The target is a bacterial DUF1778 domain-containing protein. The site addressed here is formed by helices and adjoining loops, and it combines hydrophobic side chains with acidic residues and accessible backbone. The binder is a nanobody (VHH).

Target sequence: MATTVNFTGAVDRDLLKRAKIIAAKTDTSVNALFNAELRHLVETFEAAEATGNQNYRRLLDFSLGRLAGDEAMRALGIDSEEDLFLLMAQAHLPMPRLPDAVTGDMVEQLKSLAG

Starting nanobody sequence: QVQLQESGGGLVQAGGSLRLSCAASGGTISNFDMAWFRQAPGKAREFAAGISAGGGSTDYEDSVKGRFTISRDNAKNTMYLQMNSLKPEDTAVYYCAAELQVFYIPLRELRNARYWGKGTQVTVSS

Modelled complex:
Amino acid sequence: MATTVNFTGAVDRDLLKRAKIIAAKTDTSVNALFNAELRHLVETFEAAEATGNQNYRRLLDFSLGRLAGDEAMRALGIDSEEDLFLLMAQAHLPMPRLPDAVTGDMVEQLKSLAG
Amino acid sequence: QVQLQESGGGLVQAGGSLRLSCAASGGTISNFDMAWFRQAPGKAREFAAGISAGGGSTDYEDSVKGRFTISRDNAKNTMYLQMNSLKPEDTAVYYCAAELQVFYIPLRELRNARYWGKGTQVTVSS
């Protein structure tokens, strides 16, 4: 018998606000969207594990910011960012720091370096 | 970027042999599932043979089993298709296809692969 449990975590404030808007527009809930994405992640990772290689793990580490792009390319045996980005899309993995979020993170990094 | 270039096609008499090569650049083929597809005049592109990234699995279209052998040489970054006992029905443009093995997929599903060569013509005369 499948059961549900409560889970508590910290979430980026802007991301949650945007997710609530999406849920309202699609007549669903943030909880439903979260579980759908988590299920997809779990099932995708398990399908990748069936290959016996580490390539999905390398893409996931890149997505989470644990590998730089050049490190990921070397591990995957490819020599272009365009191929890396295509593989990310095929794996349904978000780029580290989405376009607007990446811009904000770069600005914050520059501010922290300036002091 | 991953790029694939076929070679080895040509005109051959029925019963003859050819070996096709698919040389890759921009990627290390040992990490890729790879396949040969072929397209005869007026027909859809069809799977001919495939080989897994680990090299442990191969698959063949029924009409080529026992006559065609797919292989890879990772040191040369090249996949091969040895075609023996060729028939006029084998006349087609042969394409190599490749997909980085991130998920398990059946080799026949490489018809949806991202990387394709431009093809090499094989013509088998009677």

Residues are numbered sequentially along each chain, not by an antibody scheme. All structures and outcomes are computed, not measured, with binding predicted from a model's assessment of the interface. Each round makes one mutation in the reference, the best design so far.

At the start, the binder's N terminus and CDR1 hydrogen-bond to target L76, G77, D79 and D83. CDR3 covers a broader surface that includes target A47, T51, N55, L59 and L87.

Round 1 changes G to S at position 26 in CDR1, where the glycine shares a backbone hydrogen bond with target D79. Predicted binding is essentially unchanged, and the reference stays. S26 only grazes D79, while binder N31 gains hydrogen bonds to target R58 and the A75 backbone and packs against L76. These gains may offset the lost bond.

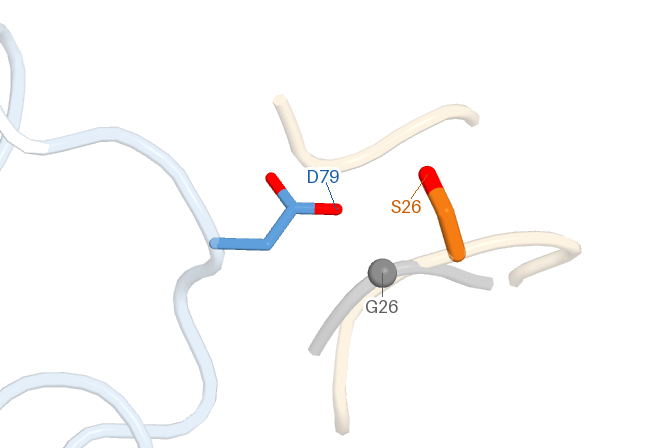
G to S at position 26 near target D79, with the old binder overlaid on the new pose (old side chain gray, new orange, target residues blue). The close-ups each come from a single predicted structure, whose polar contacts are dashed; the text counts only contacts that most of the models share.

Round 2 changes L to R at position 100 in CDR3. The leucine rests against target N55, L76 and L87. The calculation disfavors the mutation, and it is dropped. No reliable pose emerges for the variant, but a charged group is probably costly to bury between the target's leucines.

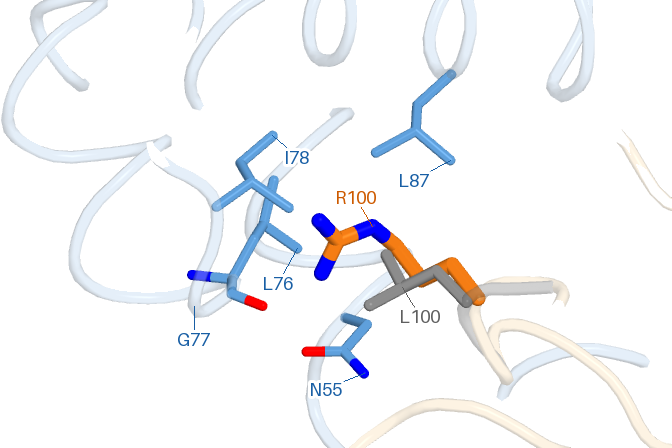
L to R at position 100, with the variant overlaid on the earlier pose beside target N55, L76, G77, I78 and L87.

Round 3 changes L to Y at position 100, replacing the same contacts with target N55, L76 and L87. Predicted affinity rises, and this design becomes the reference. Y100 keeps those partners, adds target I78, and hydrogen-bonds to N55 and the L76 backbone. Tyrosine seems to suit this mixed surface by offering a ring to its hydrophobic side chains and a hydroxyl to its polar groups.

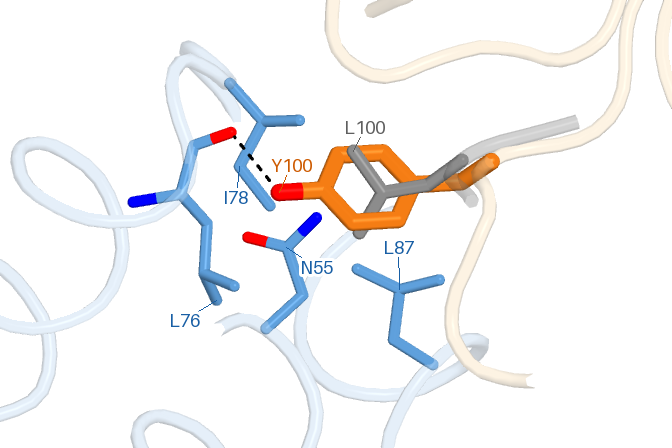
L to Y at position 100, with target N55, L76, I78 and L87.

Round 4 changes G to V at position 27, a CDR1 residue in marginal contact with target G77 and I78. Predicted binding is much weaker, so the glycine stays. The variant cannot be placed with confidence, leaving no contacts to explain the result. A branched side chain may crowd the target loop or restrict a backbone shape that glycine allows.

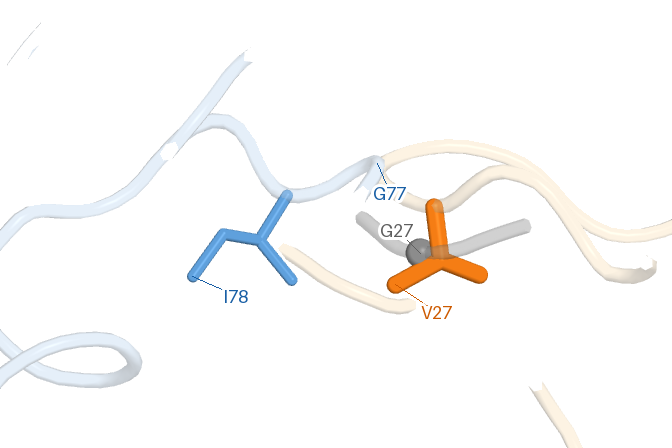
G to V at position 27, with target G77 and I78.

Round 5 changes Y to I at position 100, where the tyrosine hydrogen-bonds to target N55 and L76 and packs against both, as well as I78 and L87. This is predicted to impair binding, and Y100 is retained. Isoleucine reaches only I78 and L87, and binder V2 loses its backbone hydrogen bond to target D83. A shorter, purely hydrophobic side chain appears to satisfy only part of this surface.

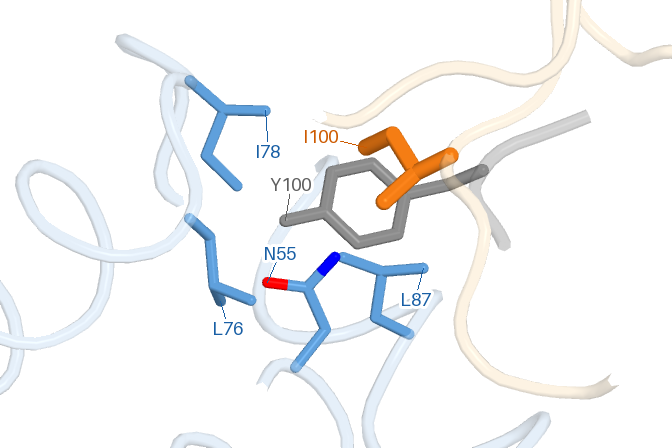
Y to I at position 100, with target N55, L76, I78 and L87.

Round 6 changes Y to I at position 104 in CDR3, where the tyrosine just brushes target A47 and T51. The mutation is favored by the calculation and joins Y100 in the reference. I104 packs against target A50 and T51, although binder F103 loses contact with target A91. A compact aliphatic group probably sits against these small helical residues more easily than a bulky ring does.

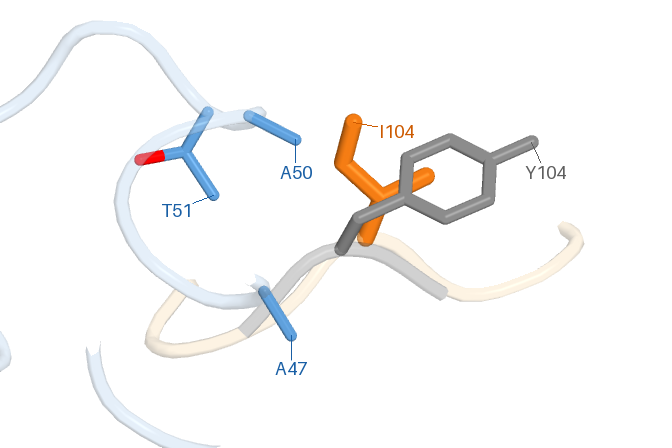
Y to I at position 104, with target A47, A50 and T51.

Round 7 changes T to S at position 28 in CDR1. The threonine hydrogen-bonds to the backbone of target G77 through both its main chain and its side chain. Predicted affinity falls sharply, and the mutation is discarded. S28 has no persistent contact, and the backbone bonds from binder V2 to target D83 and from binder G26 to target D79 also disappear. Since serine retains a hydroxyl, the missing methyl group may have supplied bulk that steadies the loop.

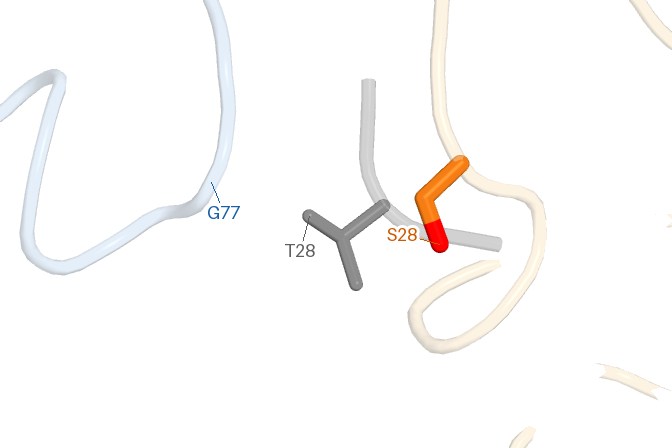
T to S at position 28, with target G77.

Round 8 changes G to T at position 54 in CDR2, where the glycine has no lasting contact with the target. Predicted binding is weaker, and the reference stands. T54 makes only a glancing contact with target T51, which does not explain the decline.

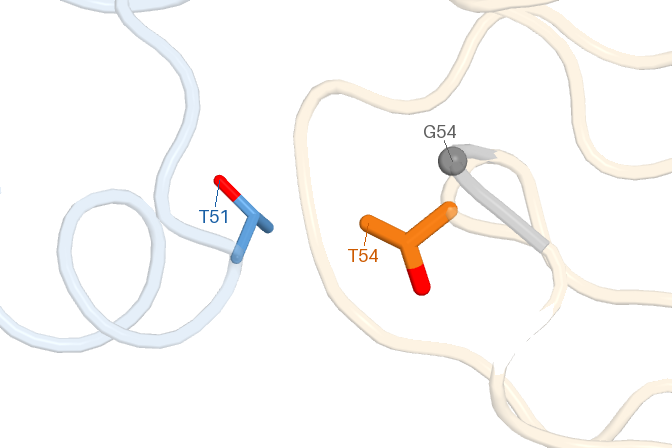
G to T at position 54, with target T51.

Round 9 changes I to P at position 104, where the isoleucine lies against target A50 and T51. The calculation strongly disfavors proline, so I104 remains. P104 touches target A47, A50 and T51, and binder F103 regains target A91, but binder G26 loses its backbone bond to target D79. The local packing does not account for the result. Proline restricts the backbone and may distort CDR3 enough to shift the binder.

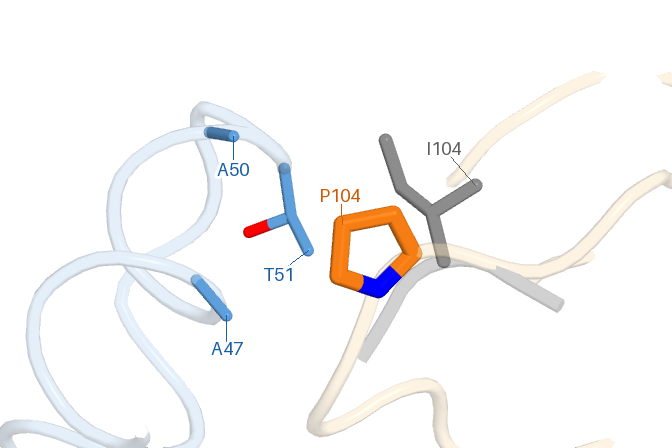
I to P at position 104, with target A47, A50 and T51.

Round 10 changes V to L at position 102 in CDR3, where the valine contacts target Y56 and L59. Leucine is predicted to improve binding and is carried forward with Y100 and I104. L102 keeps L59 and exchanges Y56 for target N55 and Q90, while binder Q101 loses its backbone bond to N55. The longer side chain plausibly fills the space between the target's helices better.

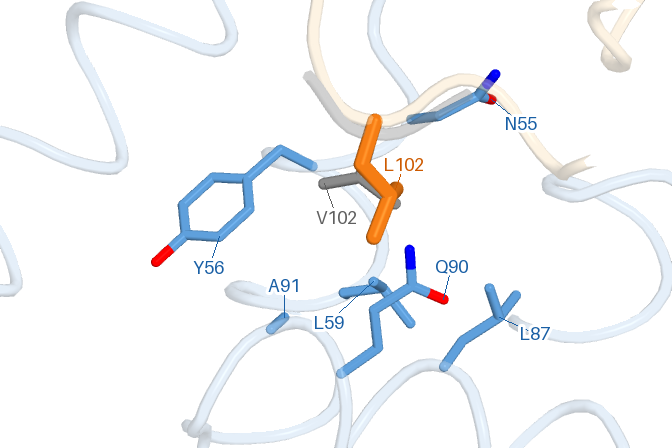
V to L at position 102, with target N55, Y56, L59, L87, Q90 and A91.

Round 11 changes Y to T at position 115, at the end of CDR3. The tyrosine both packs against and hydrogen-bonds to target D83. A large fall in predicted affinity follows, and Y115 is kept. T115 makes no stable contact, and binder V2, G26 and T28 lose their backbone bonds to target D83, D79 and G77, respectively. Threonine is probably too short to reach D83, and the wider losses suggest that the tyrosine braces this whole side of the interface.

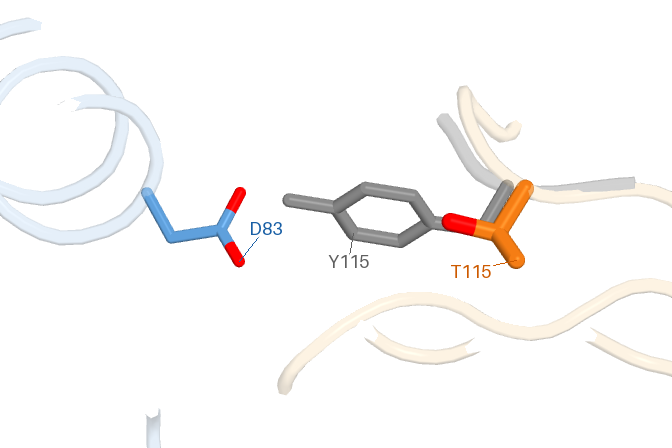
Y to T at position 115, with target D83.

Round 12 changes Y to R at position 100, where the tyrosine lies among target N55, L76, I78 and L87 and hydrogen-bonds to N55 and L76. Predicted binding is far weaker, and the reference is unchanged. As in round 2, arginine yields no dependable pose, consistent with a poor match between its charge and this largely nonpolar patch.

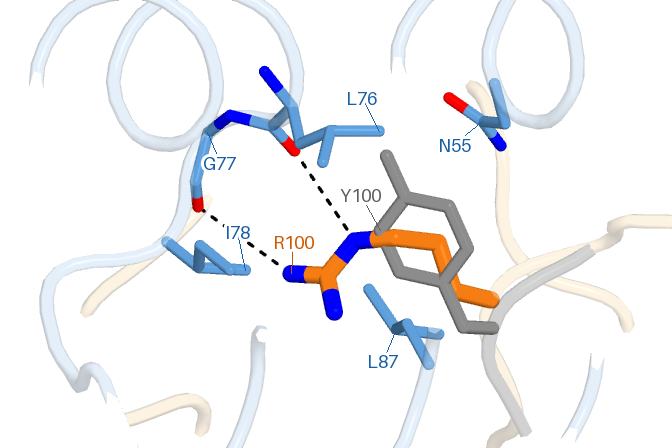
Y to R at position 100, with target N55, L76, G77, I78 and L87.

Round 13 changes T to Q at position 28. In the current reference, the threonine packs against target G77 and shares a backbone hydrogen bond with it. The calculation shows no clear preference, so T28 stays. Q28 preserves both interactions, suggesting that a side chain with enough bulk can serve here without threonine's hydroxyl or branching.

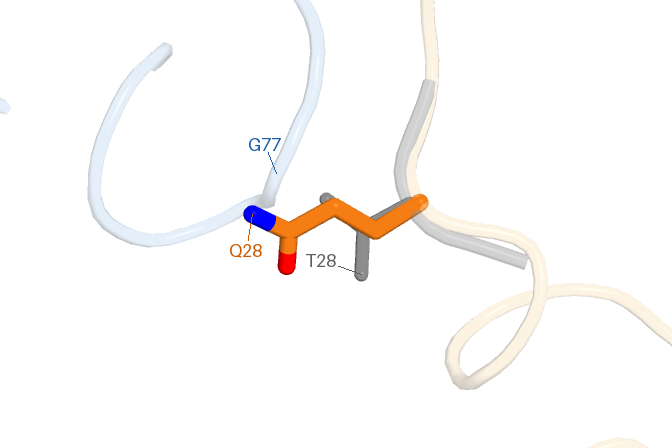
T to Q at position 28, with target G77.

Round 14 changes G to N at position 26, whose backbone bonds to that of target D79. The mutation is predicted to impair binding severely and is not adopted. N26 scarcely contacts D79, and binder V2 and T28 lose their backbone bonds to target D83 and G77, although binder Q101 regains its bond to target N55. Serine was tolerated in the starting design, so the larger asparagine may exceed the room available where the backbones meet.

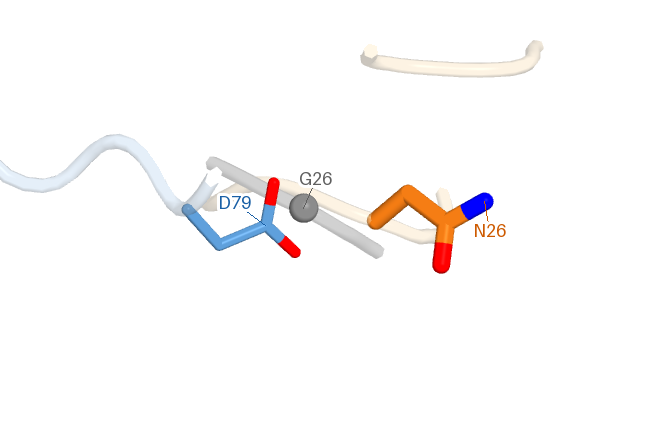
G to N at position 26, with target D79.

Round 15 changes G to R at position 26, again replacing the glycine paired with the target D79 backbone. Predicted affinity falls steeply, and G26 remains. R26 forms a salt bridge with D79, and binder Q1 gains a backbone bond to target D83, but the backbone bonds made by binder positions 2, 26 and 28 are lost. Charge pairing apparently cannot make up for disrupting the close main-chain fit.

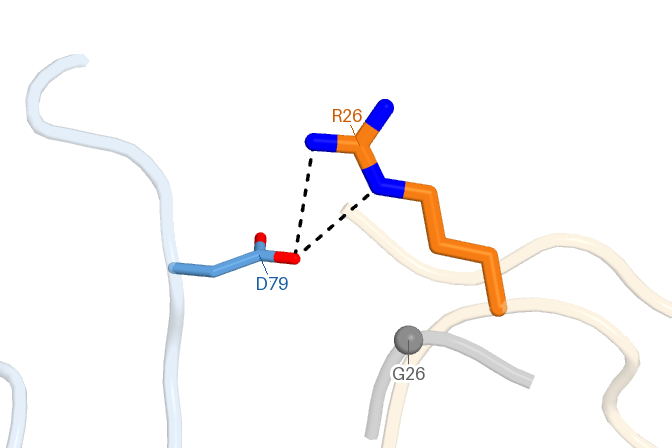
G to R at position 26 near target D79, with the old binder overlaid on the new pose.

Round 16 changes T to I at position 28, where the threonine has packing and backbone contacts with target G77. Predicted binding is about the same, and the reference keeps T28. Isoleucine maintains both contacts. Taken with the glutamine and serine results, this suggests that bulk beyond that of serine matters more here than polarity.

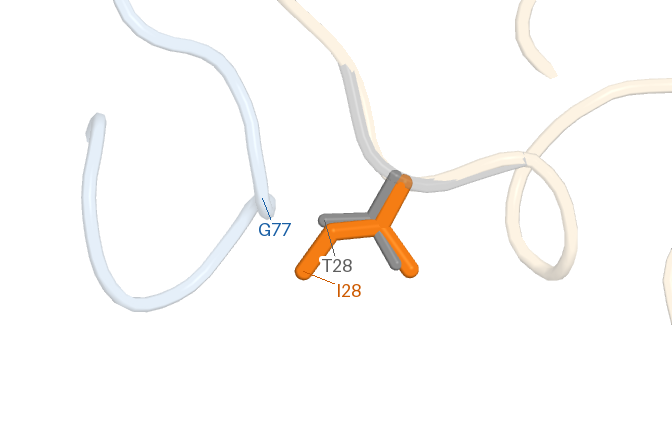
T to I at position 28, with target G77.

Round 17 changes Y to W at position 100, where the tyrosine combines packing against target N55, L76, I78 and L87 with hydrogen bonds to N55 and L76. Tryptophan is heavily disfavored by the calculation and is set aside. W100 packs only against I78 and L87 and makes neither hydrogen bond. Binder N31 also loses a hydrogen bond to target N55, while binder Q101 regains its backbone bond to N55 and binder L102 reaches target A91. Aromatic character alone seems insufficient, perhaps because the larger ring cannot reproduce tyrosine's fit and polar contacts.

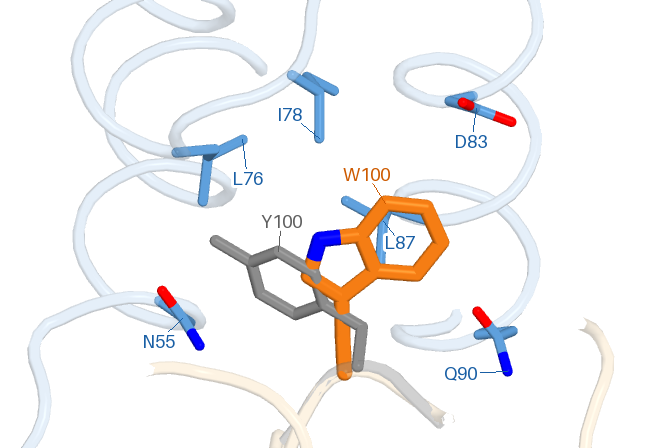
Y to W at position 100, with target N55, L76, I78, D83, L87 and Q90.

The best design is the reference established in round 10, carrying L to Y at position 100, V to L at position 102 and Y to I at position 104. Its predicted binding is far stronger than that of the starting nanobody, and its interface is modelled with confidence.

Final nanobody sequence: QVQLQESGGGLVQAGGSLRLSCAASGGTISNFDMAWFRQAPGKAREFAAGISAGGGSTDYEDSVKGRFTISRDNAKNTMYLQMNSLKPEDTAVYYCAAEYQLFIIPLRELRNARYWGKGTQVTVSS

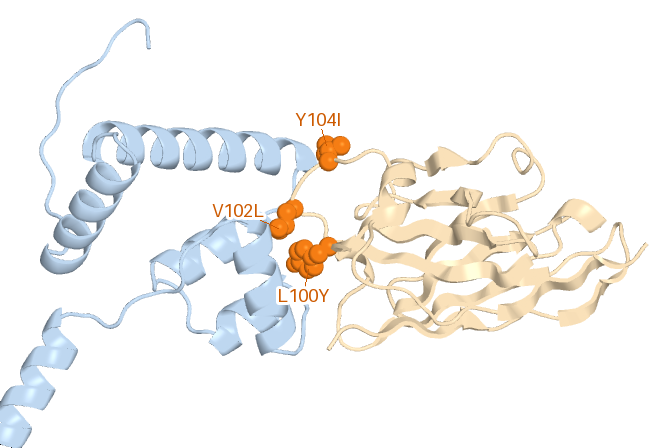
The final complex, with the target pale blue, the binder pale orange and the side chains that differ from the start shown as orange spheres.

Against this target, the predictions favor a CDR3 whose side chains closely match the helical surface. Binder position 100 prefers tyrosine, which packs among target L76, I78 and L87 while hydrogen-bonding to N55 and the L76 backbone. Medium-sized aliphatic residues are favored nearby, with binder L102 against target N55, L59 and Q90, and binder I104 against target A50 and T51. Binder Q101 and F103 also contact the target in the model, although neither is varied.

The predictions also favor preserving the backbone hydrogen bonds from the binder's N terminus and CDR1 to target G77, D79 and D83. In the binder, this means tyrosine at 115, glycine at 26 and 27, and threonine, glutamine or isoleucine at 28. Serine at 26 is tolerated in the starting design. The choices to avoid, by the same predictions, are larger residues at 26 or 27, serine at 28, threonine at 54 or 115, proline at 104, and arginine, isoleucine or tryptophan at 100. A new salt bridge or extra packing brings no predicted benefit in the variants that give up those backbone bonds to gain it.